# Designing a minibinder for a thioredoxin-like protein

A tryptophan on one helix of the target, a eukaryotic thioredoxin-like protein, marks a site that mixes hydrophobic and charged side chains. All structures and binding changes here come from a structure prediction model, not from experiments.

Target: MSYMLTHLHNGWQVDQAILSEEDRIVVIRFGHDWDPTCMKMDEVLYSIAEKVKNFAVIYLVDTTAVPDFNKMYELYDPCTVMFFFRNKHIMIDLGTGNNNKINWALEDKQEMIDIVETVYRGARKGRGLVVSPKDYSTKYRY

Starting binder: MSEREFERRFREMRREARALARRGDFWGVDRVAVEYADEFSDPEAAFKIRMEARMLIVRYEKRARQ

The predicted pose of the binder on its target:
Amino acid sequence: MSYMLTHLHNGWQVDQAILSEEDRIVVIRFGHDWDPTCMKMDEVLYSIAEKVKNFAVIYLVDTTAVPDFNKMYELYDPCTVMFFFRNKHIMIDLGTGNNNKINWALEDKQEMIDIVETVYRGARKGRGLVVSPKDYSTKYRY
Amino acid sequence: MSEREFERRFREMRREARALARRGDFWGVDRVAVEYADEFSDPEAAFKIRMEARMLIVRYEKRARQ
């Protein structure tokens, strides 16, 4: 499923993708196509891509091939999903204590759609931090 | 533009952007980075400028959060 999603191949492409979307959320999965956690996340991302296309675009980034953001965004988990709107990183309170990213394999398609919609609606109102419609604190203890 | 001239302009951009970031003017940081990057036809030079600005925003946003 990862090969079915658009990959960005260098730091410039990532920068330009984040900058270029005026009206949609840029969703970036940082990690590796071969990583089991990324594979699960990418299946969900692929399954929702068409449904969310009017308000989001989804990109995959290999953190070894594109190391430019690793230190800045602390991309040290096997899988990281981040959201951007009009060149701004949009944070989301998931109840996990880490508002910067989703760093586990969220396997529910509708939950991911709801998250992306929530980020979109809040970002359009000028918010840099949104609250997830679902609390993930008990699921992400480990 | 020469490498030496780029390094001088980059330091000027960084100084200006850092002052804006320190007072929380992140729109200003992004604007300054775009303006300086537009001086260069070389995408690599433009990328370096934009990445420094992005890193400054990330750094100072973390400090501003409670």
């Amino acid at each position: 499923m990862s090969y079915m999603l658009t990959h960005l191949h260098n730091g410039w492409q990532v920068d330009q993708a984040i900058l270029s979307e005026e009206d949609r959320i840029v969703v970036i999965r940082f990690g590796h196509d071969w990583d089991p956690t990324c594979m699960k996340m990418d299946e969900v991302l692929y399954s929702i891509a068409e449904k969310v296309k009017n308000f989001a675009v989804i990109y995959l980034v290999d953190t070894t091939a594109v190391p430019d953001f690793n230190k800045m965004y602390e991309l040290y988990d096997p899988c990281t999903v981040m959201f951007f709107f009009r060149n701004k990183h949009i944070m989301i309170d998931l109840g996990t204590g880490n508002n910067n990213k989703i760093n586990w394999a969220l396997e529910d398609k509708q939950e991911m759609i709801d998250i992306v919609e929530t980020v979109y609606r809040g970002a359009r109102k000028g918010r840099g931090l949104v609250v997830s419609p679902k609390d993930y604190s008990t699921k992400y203890r480990y | 533009m020469s490498e030496r001239e780029f390094e001088r302009r980059f330091r000027e951009m960084r100084r200006e952007a850092r002052a804006l970031a320190r007072r929380g003017d992140f729109w200003g940081v992004d604007r300054v980075a775009v303006e300086y990057a537009d001086e260069f036809s070389d995408p690599e030079a433009a990328f370096k400028i934009r990445m420094e600005a992005r890193m400054l925003i990330v750094r100072y946003e973390k400090r501003a959060r409670q």

Each step mutates the parent sequence, the best binder so far. Mutations carry forward only where stated.

## Step 1

What do W27N and D30N do, when binder W27 has no steady contact and D30 hydrogen-bonds to target N87?

Prediction: The design is far less likely to bind, by the model. No reliable pose emerges to show which mutation matters.

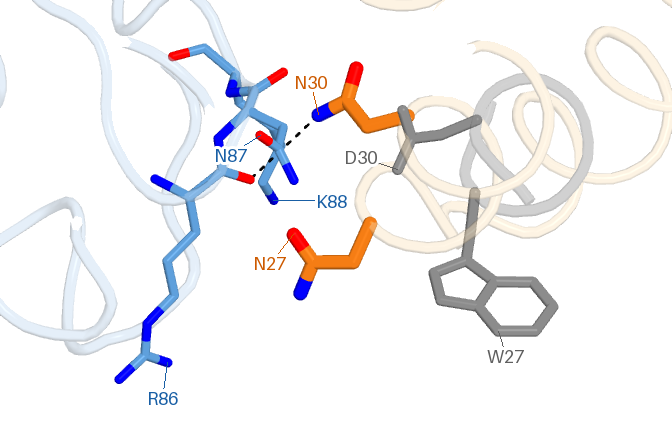
W27N and D30N near target R86, N87 and K88, with old side chains gray, new ones orange and target residues blue. In every panel, a dashed line is a polar contact in that particular model; the description keeps to bonds found in a majority of the models.

## Step 2

Binder R54 salt-bridges to target D15, hydrogen-bonds to N87 and touches I18, F69 and M72; binder V58 meets target M72 and Y73. What follows R54K and V58A?

Prediction: Predicted affinity decreases sharply, and the binder's placement becomes uncertain. Lysine may lack arginine's hydrogen-bonding reach, and alanine offers less hydrophobic surface.

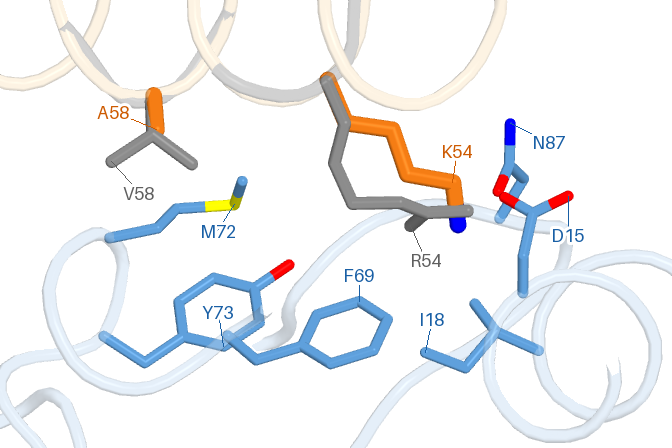
R54K and V58A overlaid on the parent pose, near target D15, M72, Y73 and N87.

## Step 3

Binder D30 bonds to target N87, and binder F47 lies against target G11, W12, D15 and D68. How do D30N and F47Y fare?

Prediction: The modelled interaction gets stronger, and both mutations are kept. The pose shifts: binder N30 adds a hydrogen bond to target R86's backbone, and binder Y47 one to target D68. Binder W27 now reaches target K88, I90 and G126, so the gain may reflect the overall fit.

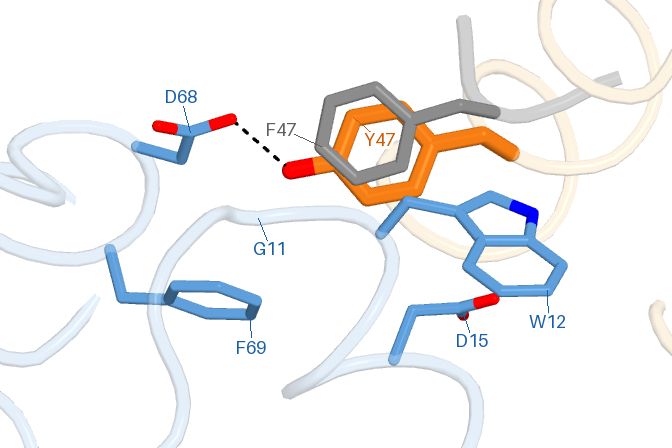
F47Y beside target G11, W12, D15 and D68.

## Step 4

Binder F26 grazes target K88, while binder R50 pairs with target D15 and touches L19. What about F26Y and R50K?

Prediction: This is a poorer predicted binder. The tyrosine rests on target K88; the lysine keeps the salt bridge but loses target L19. Charge alone may not replace arginine.

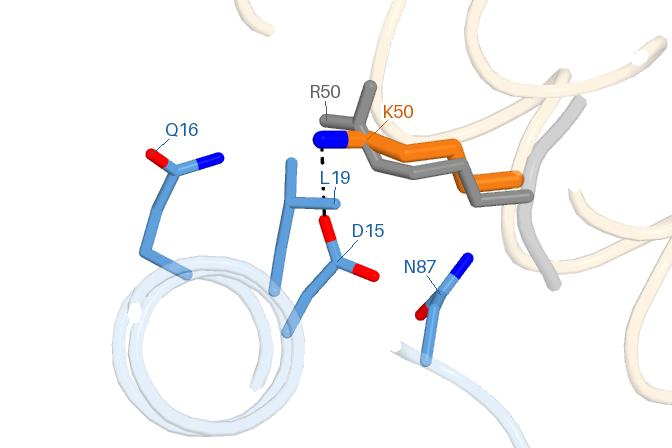
R50K near target D15 and L19.

## Step 5

What happens with R54L and M55I, given that binder R54 links target D15 and N87, and both old residues touch target M72?

Prediction: The predicted effect is strongly negative, with no dependable pose. Leucine cannot make arginine's polar links, a plausible cause, though isoleucine may contribute.

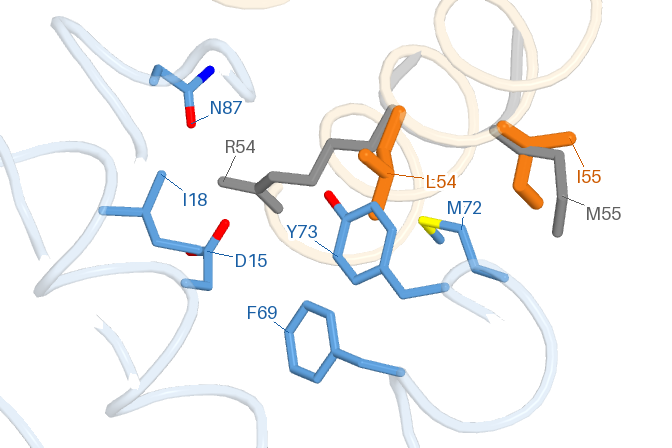
R54L and M55I overlaid on the parent pose, near target D15, M72 and N87.

## Step 6

Binder I57 lacks a steady contact, while E61 salt-bridges to target K88 and touches M91. What do I57Y and E61Y bring?

Prediction: The modelled interaction gets much weaker. The tyrosines meet target K88 and M91, but the salt bridge disappears and binder W27 loses target I90 and G126. The rings may crowd this loop.

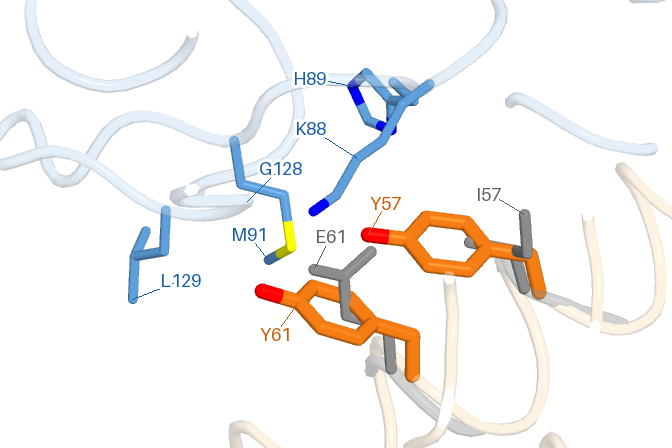
I57Y and E61Y near target K88, H89 and M91.

## Step 7

Binder F26 brushes target K88; binder Y47 covers target G11, W12 and D15 and bonds to D68. How do F26M and Y47Q perform?

Prediction: By the model, binding is far less likely, and no clear pose forms. Glutamine probably cannot replace a flat ring against the target helix, though it is not tested alone.

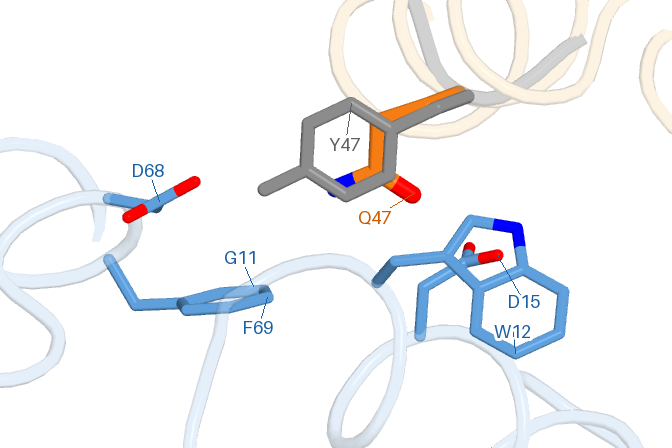
Y47Q overlaid on the parent pose, near target G11, W12 and D68.

## Step 8

Binder W27 contacts target K88, I90 and G126, and binder M55 contacts target M72. What comes of W27F and M55S?

Prediction: Predicted affinity is about unchanged, so the parent sequence stays. Phenylalanine retains only target K88, serine skims target M72, and binder N30 loses its hydrogen bonds. The contacts do not explain this tolerance.

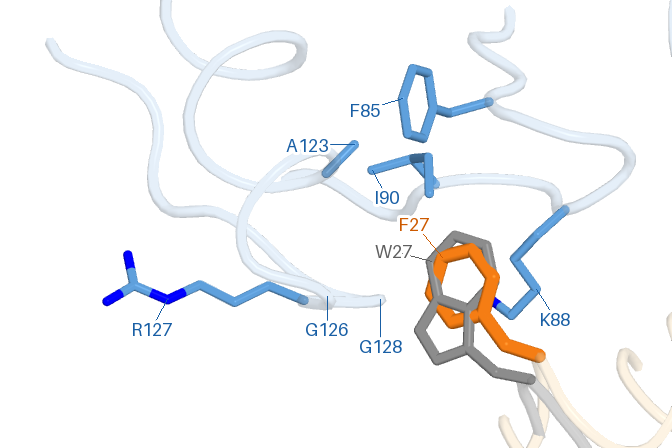
W27F near target K88, I90 and G126.

## Step 9

What about V34L and M55A, where binder V34 scarcely reaches target L19 and N87, and binder M55 rests on target M72?

Prediction: The predicted effect is positive, and both mutations join the parent sequence. Leucine settles against target N87, alanine still meets target M72, and binder W27 adds target R127. The redistributed bulk may seat the helices better.

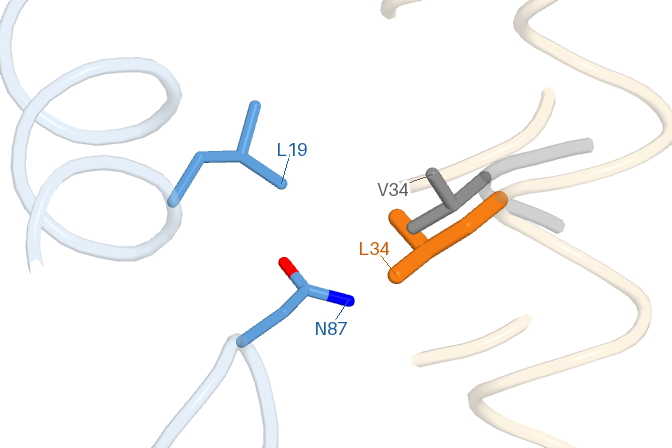
V34L beside target L19 and N87.

## Step 10

Neither V29 nor V32 of the binder steadily touches the target. What do V29A and V32L do?

Prediction: Predicted affinity increases, and both carry forward. Neither new residue makes steady contact, but binder W27 gains target F85, and binder R54 trades target M72 for a hydrogen bond to target D15's backbone. The effect is presumably indirect, through the binder's own packing.

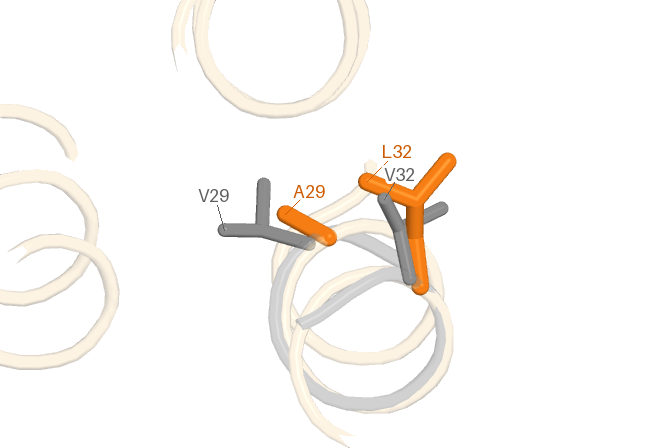
V29A and V32L, with no target residue close enough to draw.

## Step 11

Binder Y47 lies on the target's W12 helix, and binder R54 bridges target D15 and N87. What follows Y47Q and R54V?

Prediction: The result is a far poorer predicted binder that the model cannot place reliably. Losing the ring, the salt bridge or both is the likely cause.

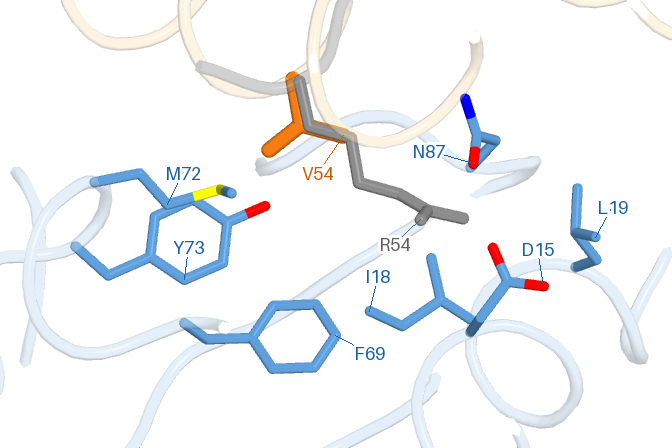
R54V overlaid on the parent pose, near target D15 and N87.

## Step 12

Binder I57 grazes target K88, and binder Q66 has no steady partner. How do I57Q and Q66H fare?

Prediction: Predicted affinity decreases greatly. The new glutamine touches target K88 and hydrogen-bonds to H89's backbone, while histidine stays unengaged. Binder R54 loses its backbone bond and binder R65 leaves target L129, so the new contacts may disturb the wider fit.

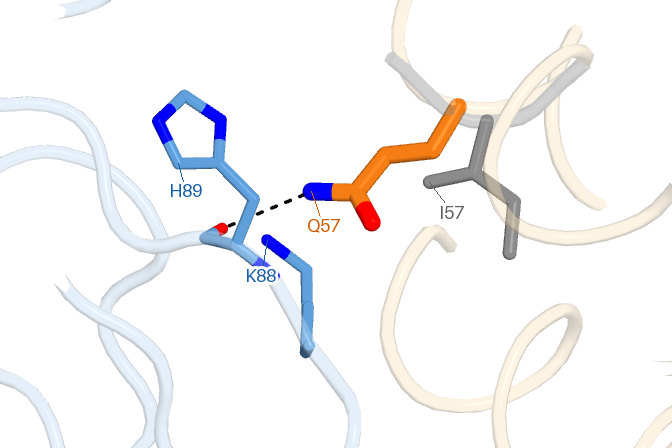
I57Q beside target K88 and H89.

## Step 13

What do I57W and R65W change, when binder I57 skims target K88 and binder R65 lies across target M91 and L129?

Prediction: The modelled interaction becomes far weaker. Binder W65 keeps the same partners, W57 finds none, and R54 loses its backbone bond. Bulk may be responsible, but the contacts explain little.

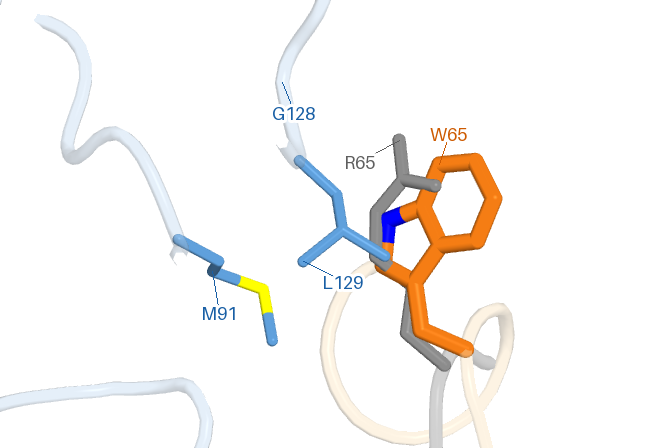
R65W near target M91, G128 and L129.

## Step 14

Binder W27 nestles among target F85, K88, I90, G126 and R127; binder N30 bonds to target R86 and N87. What about W27H and N30S?

Prediction: The design is much less likely to bind, by the model. Histidine keeps only target K88 and a bond to G126's backbone; serine bonds only to target N87. Smaller polar residues probably cover these loops poorly.

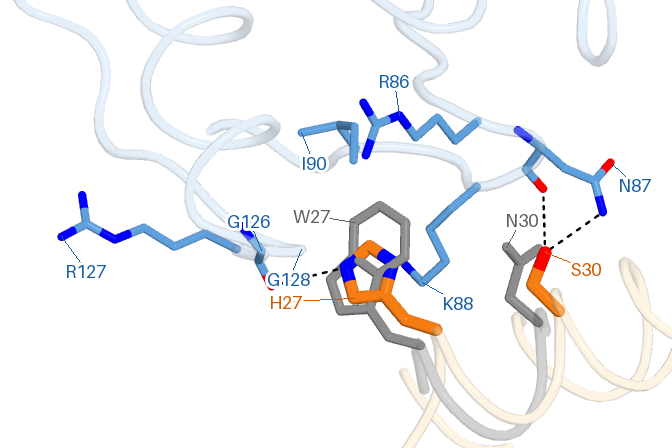
W27H and N30S near target N87, K88, I90 and G126.

## Step 15

Binder F26 brushes target K88, and binder Y47 hydrogen-bonds to target D68. What results from F26Y and Y47F?

Prediction: The predicted effect is roughly neutral, and neither is kept. Binder Y26 remains peripheral, while F47 loses the bond but still covers target G11, W12 and D15. The ring seems more important than its hydroxyl, though new bonds at the binder's C-terminus may compensate.

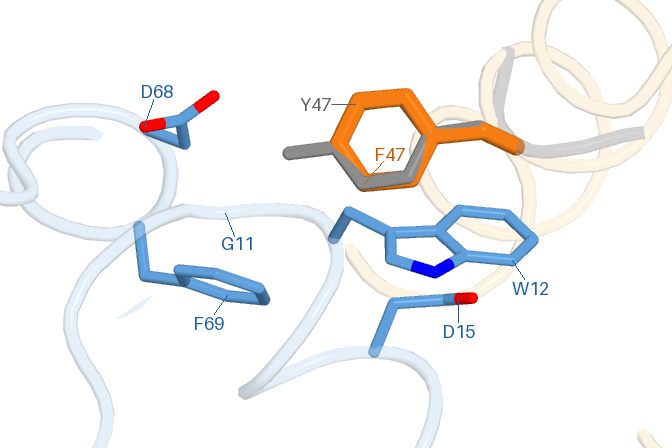
Y47F beside target G11, W12, D15 and D68.

## Step 16

Binder N30 fits against target R86, N87 and K88, and binder Y47 against the target's W12 helix. How do N30W and Y47L perform?

Prediction: Predicted affinity decreases steeply, leaving no trustworthy pose. Tryptophan may be too large for the loop, and leucine may be a poor substitute for a ring.

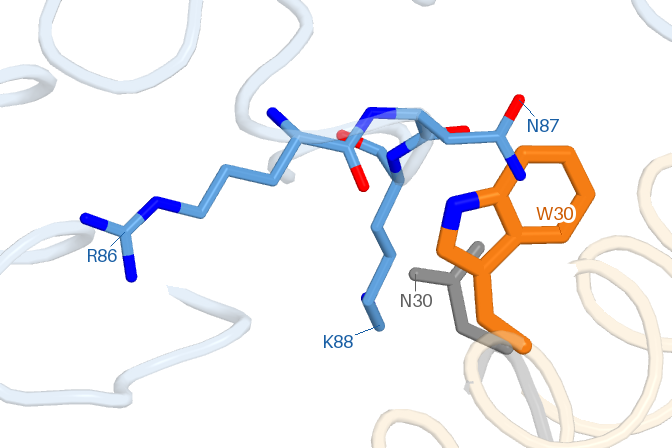
N30W overlaid on the parent pose, near target R86, N87 and K88.

## Step 17

Binder E61 and K62 form salt bridges with target K88 and E74, respectively. What do E61I and K62Q do?

Prediction: The modelled interaction gets weaker. Isoleucine touches target M91, while glutamine only skims target E74 and N100. The missing charge pairs are a likely cause, alongside lost packing by binder R65.

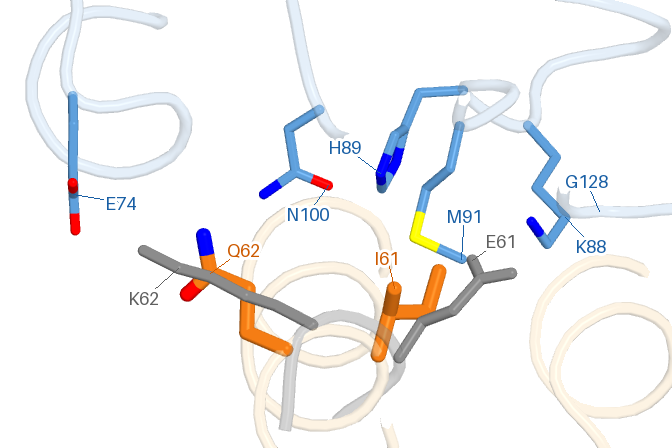
E61I and K62Q near target E74, K88 and M91.

## Step 18

Binder F26 hardly reaches target K88, while binder W27 spans the target loops around I90 and G126. What follows F26D and W27Q?

Prediction: This is a much poorer predicted binder. Aspartate finds no steady partner, glutamine keeps only target K88 and the G126 backbone bond, and binder E61 loses its salt bridge. Hydrogen bonding apparently cannot replace a hydrophobic ring here.

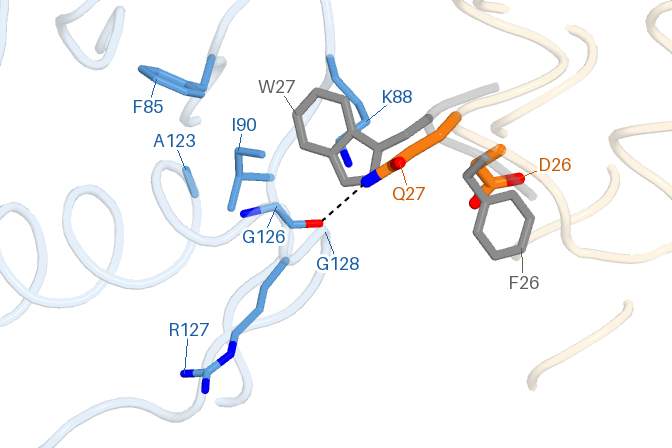
F26D and W27Q near target F85, K88, I90 and G126.

## Step 19

What about F26L and R50K, with binder F26 grazing target K88 and binder R50 contacting target D15 and L19?

Prediction: The predicted effect is negative. Both new residues keep those partners, but binder R54 loses its backbone bond and R65 its packing. Step 4 shares R50K and also declines, suggesting that lysine subtly alters the fit.

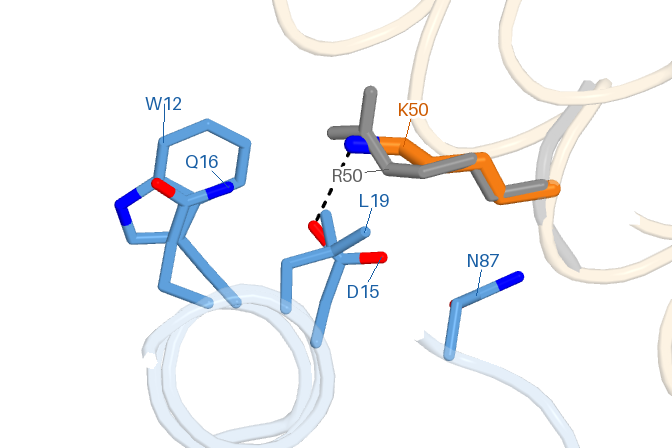
R50K near target W12, D15 and L19.

## What does this target want from a binder?

The best design combines D30N, F47Y, V34L, M55A, V29A and V32L. It is a far better predicted binder than the start, with a confidently modelled interface.

Final binder: MSEREFERRFREMRREARALARRGDFWGANRLALEYADEFSDPEAAYKIRMEARALIVRYEKRARQ

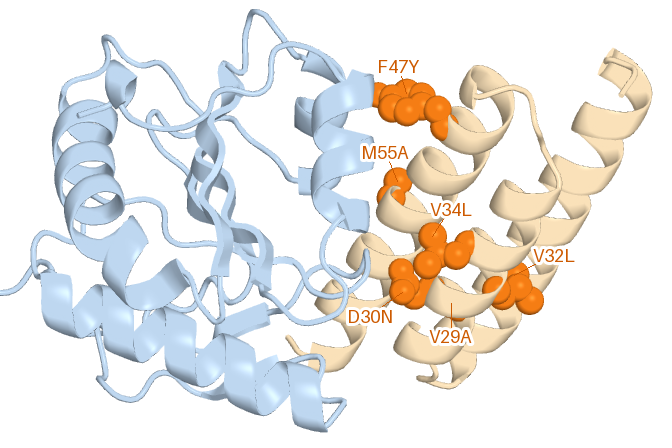
The final complex, with the target pale blue, the binder pale orange and mutated side chains as orange spheres.

On the binder's third helix, the predictions favor arginines at 50 and 54 to pair with target D15, the latter also reaching target N87. They favor an aromatic ring at 47 against target G11 and W12, and binder E61 and K62 opposite target K88 and E74. Binder M51 and V58 cover the hydrophobic patch of target F69, M72 and Y73, while position 55 can be small.

On the second helix, they favor a hydrophobic aromatic at 27 against the target loops, with asparagine at 30 and leucine at 34 beside target N87. Binder A29 and L32 may help indirectly.

Predicted binding suffers in designs that replace either arginine, remove the ring at 47, make 27 polar, drop the charge pairs, or put glutamine or large rings at 57. Because mutations come in pairs, these single-position preferences remain inferences.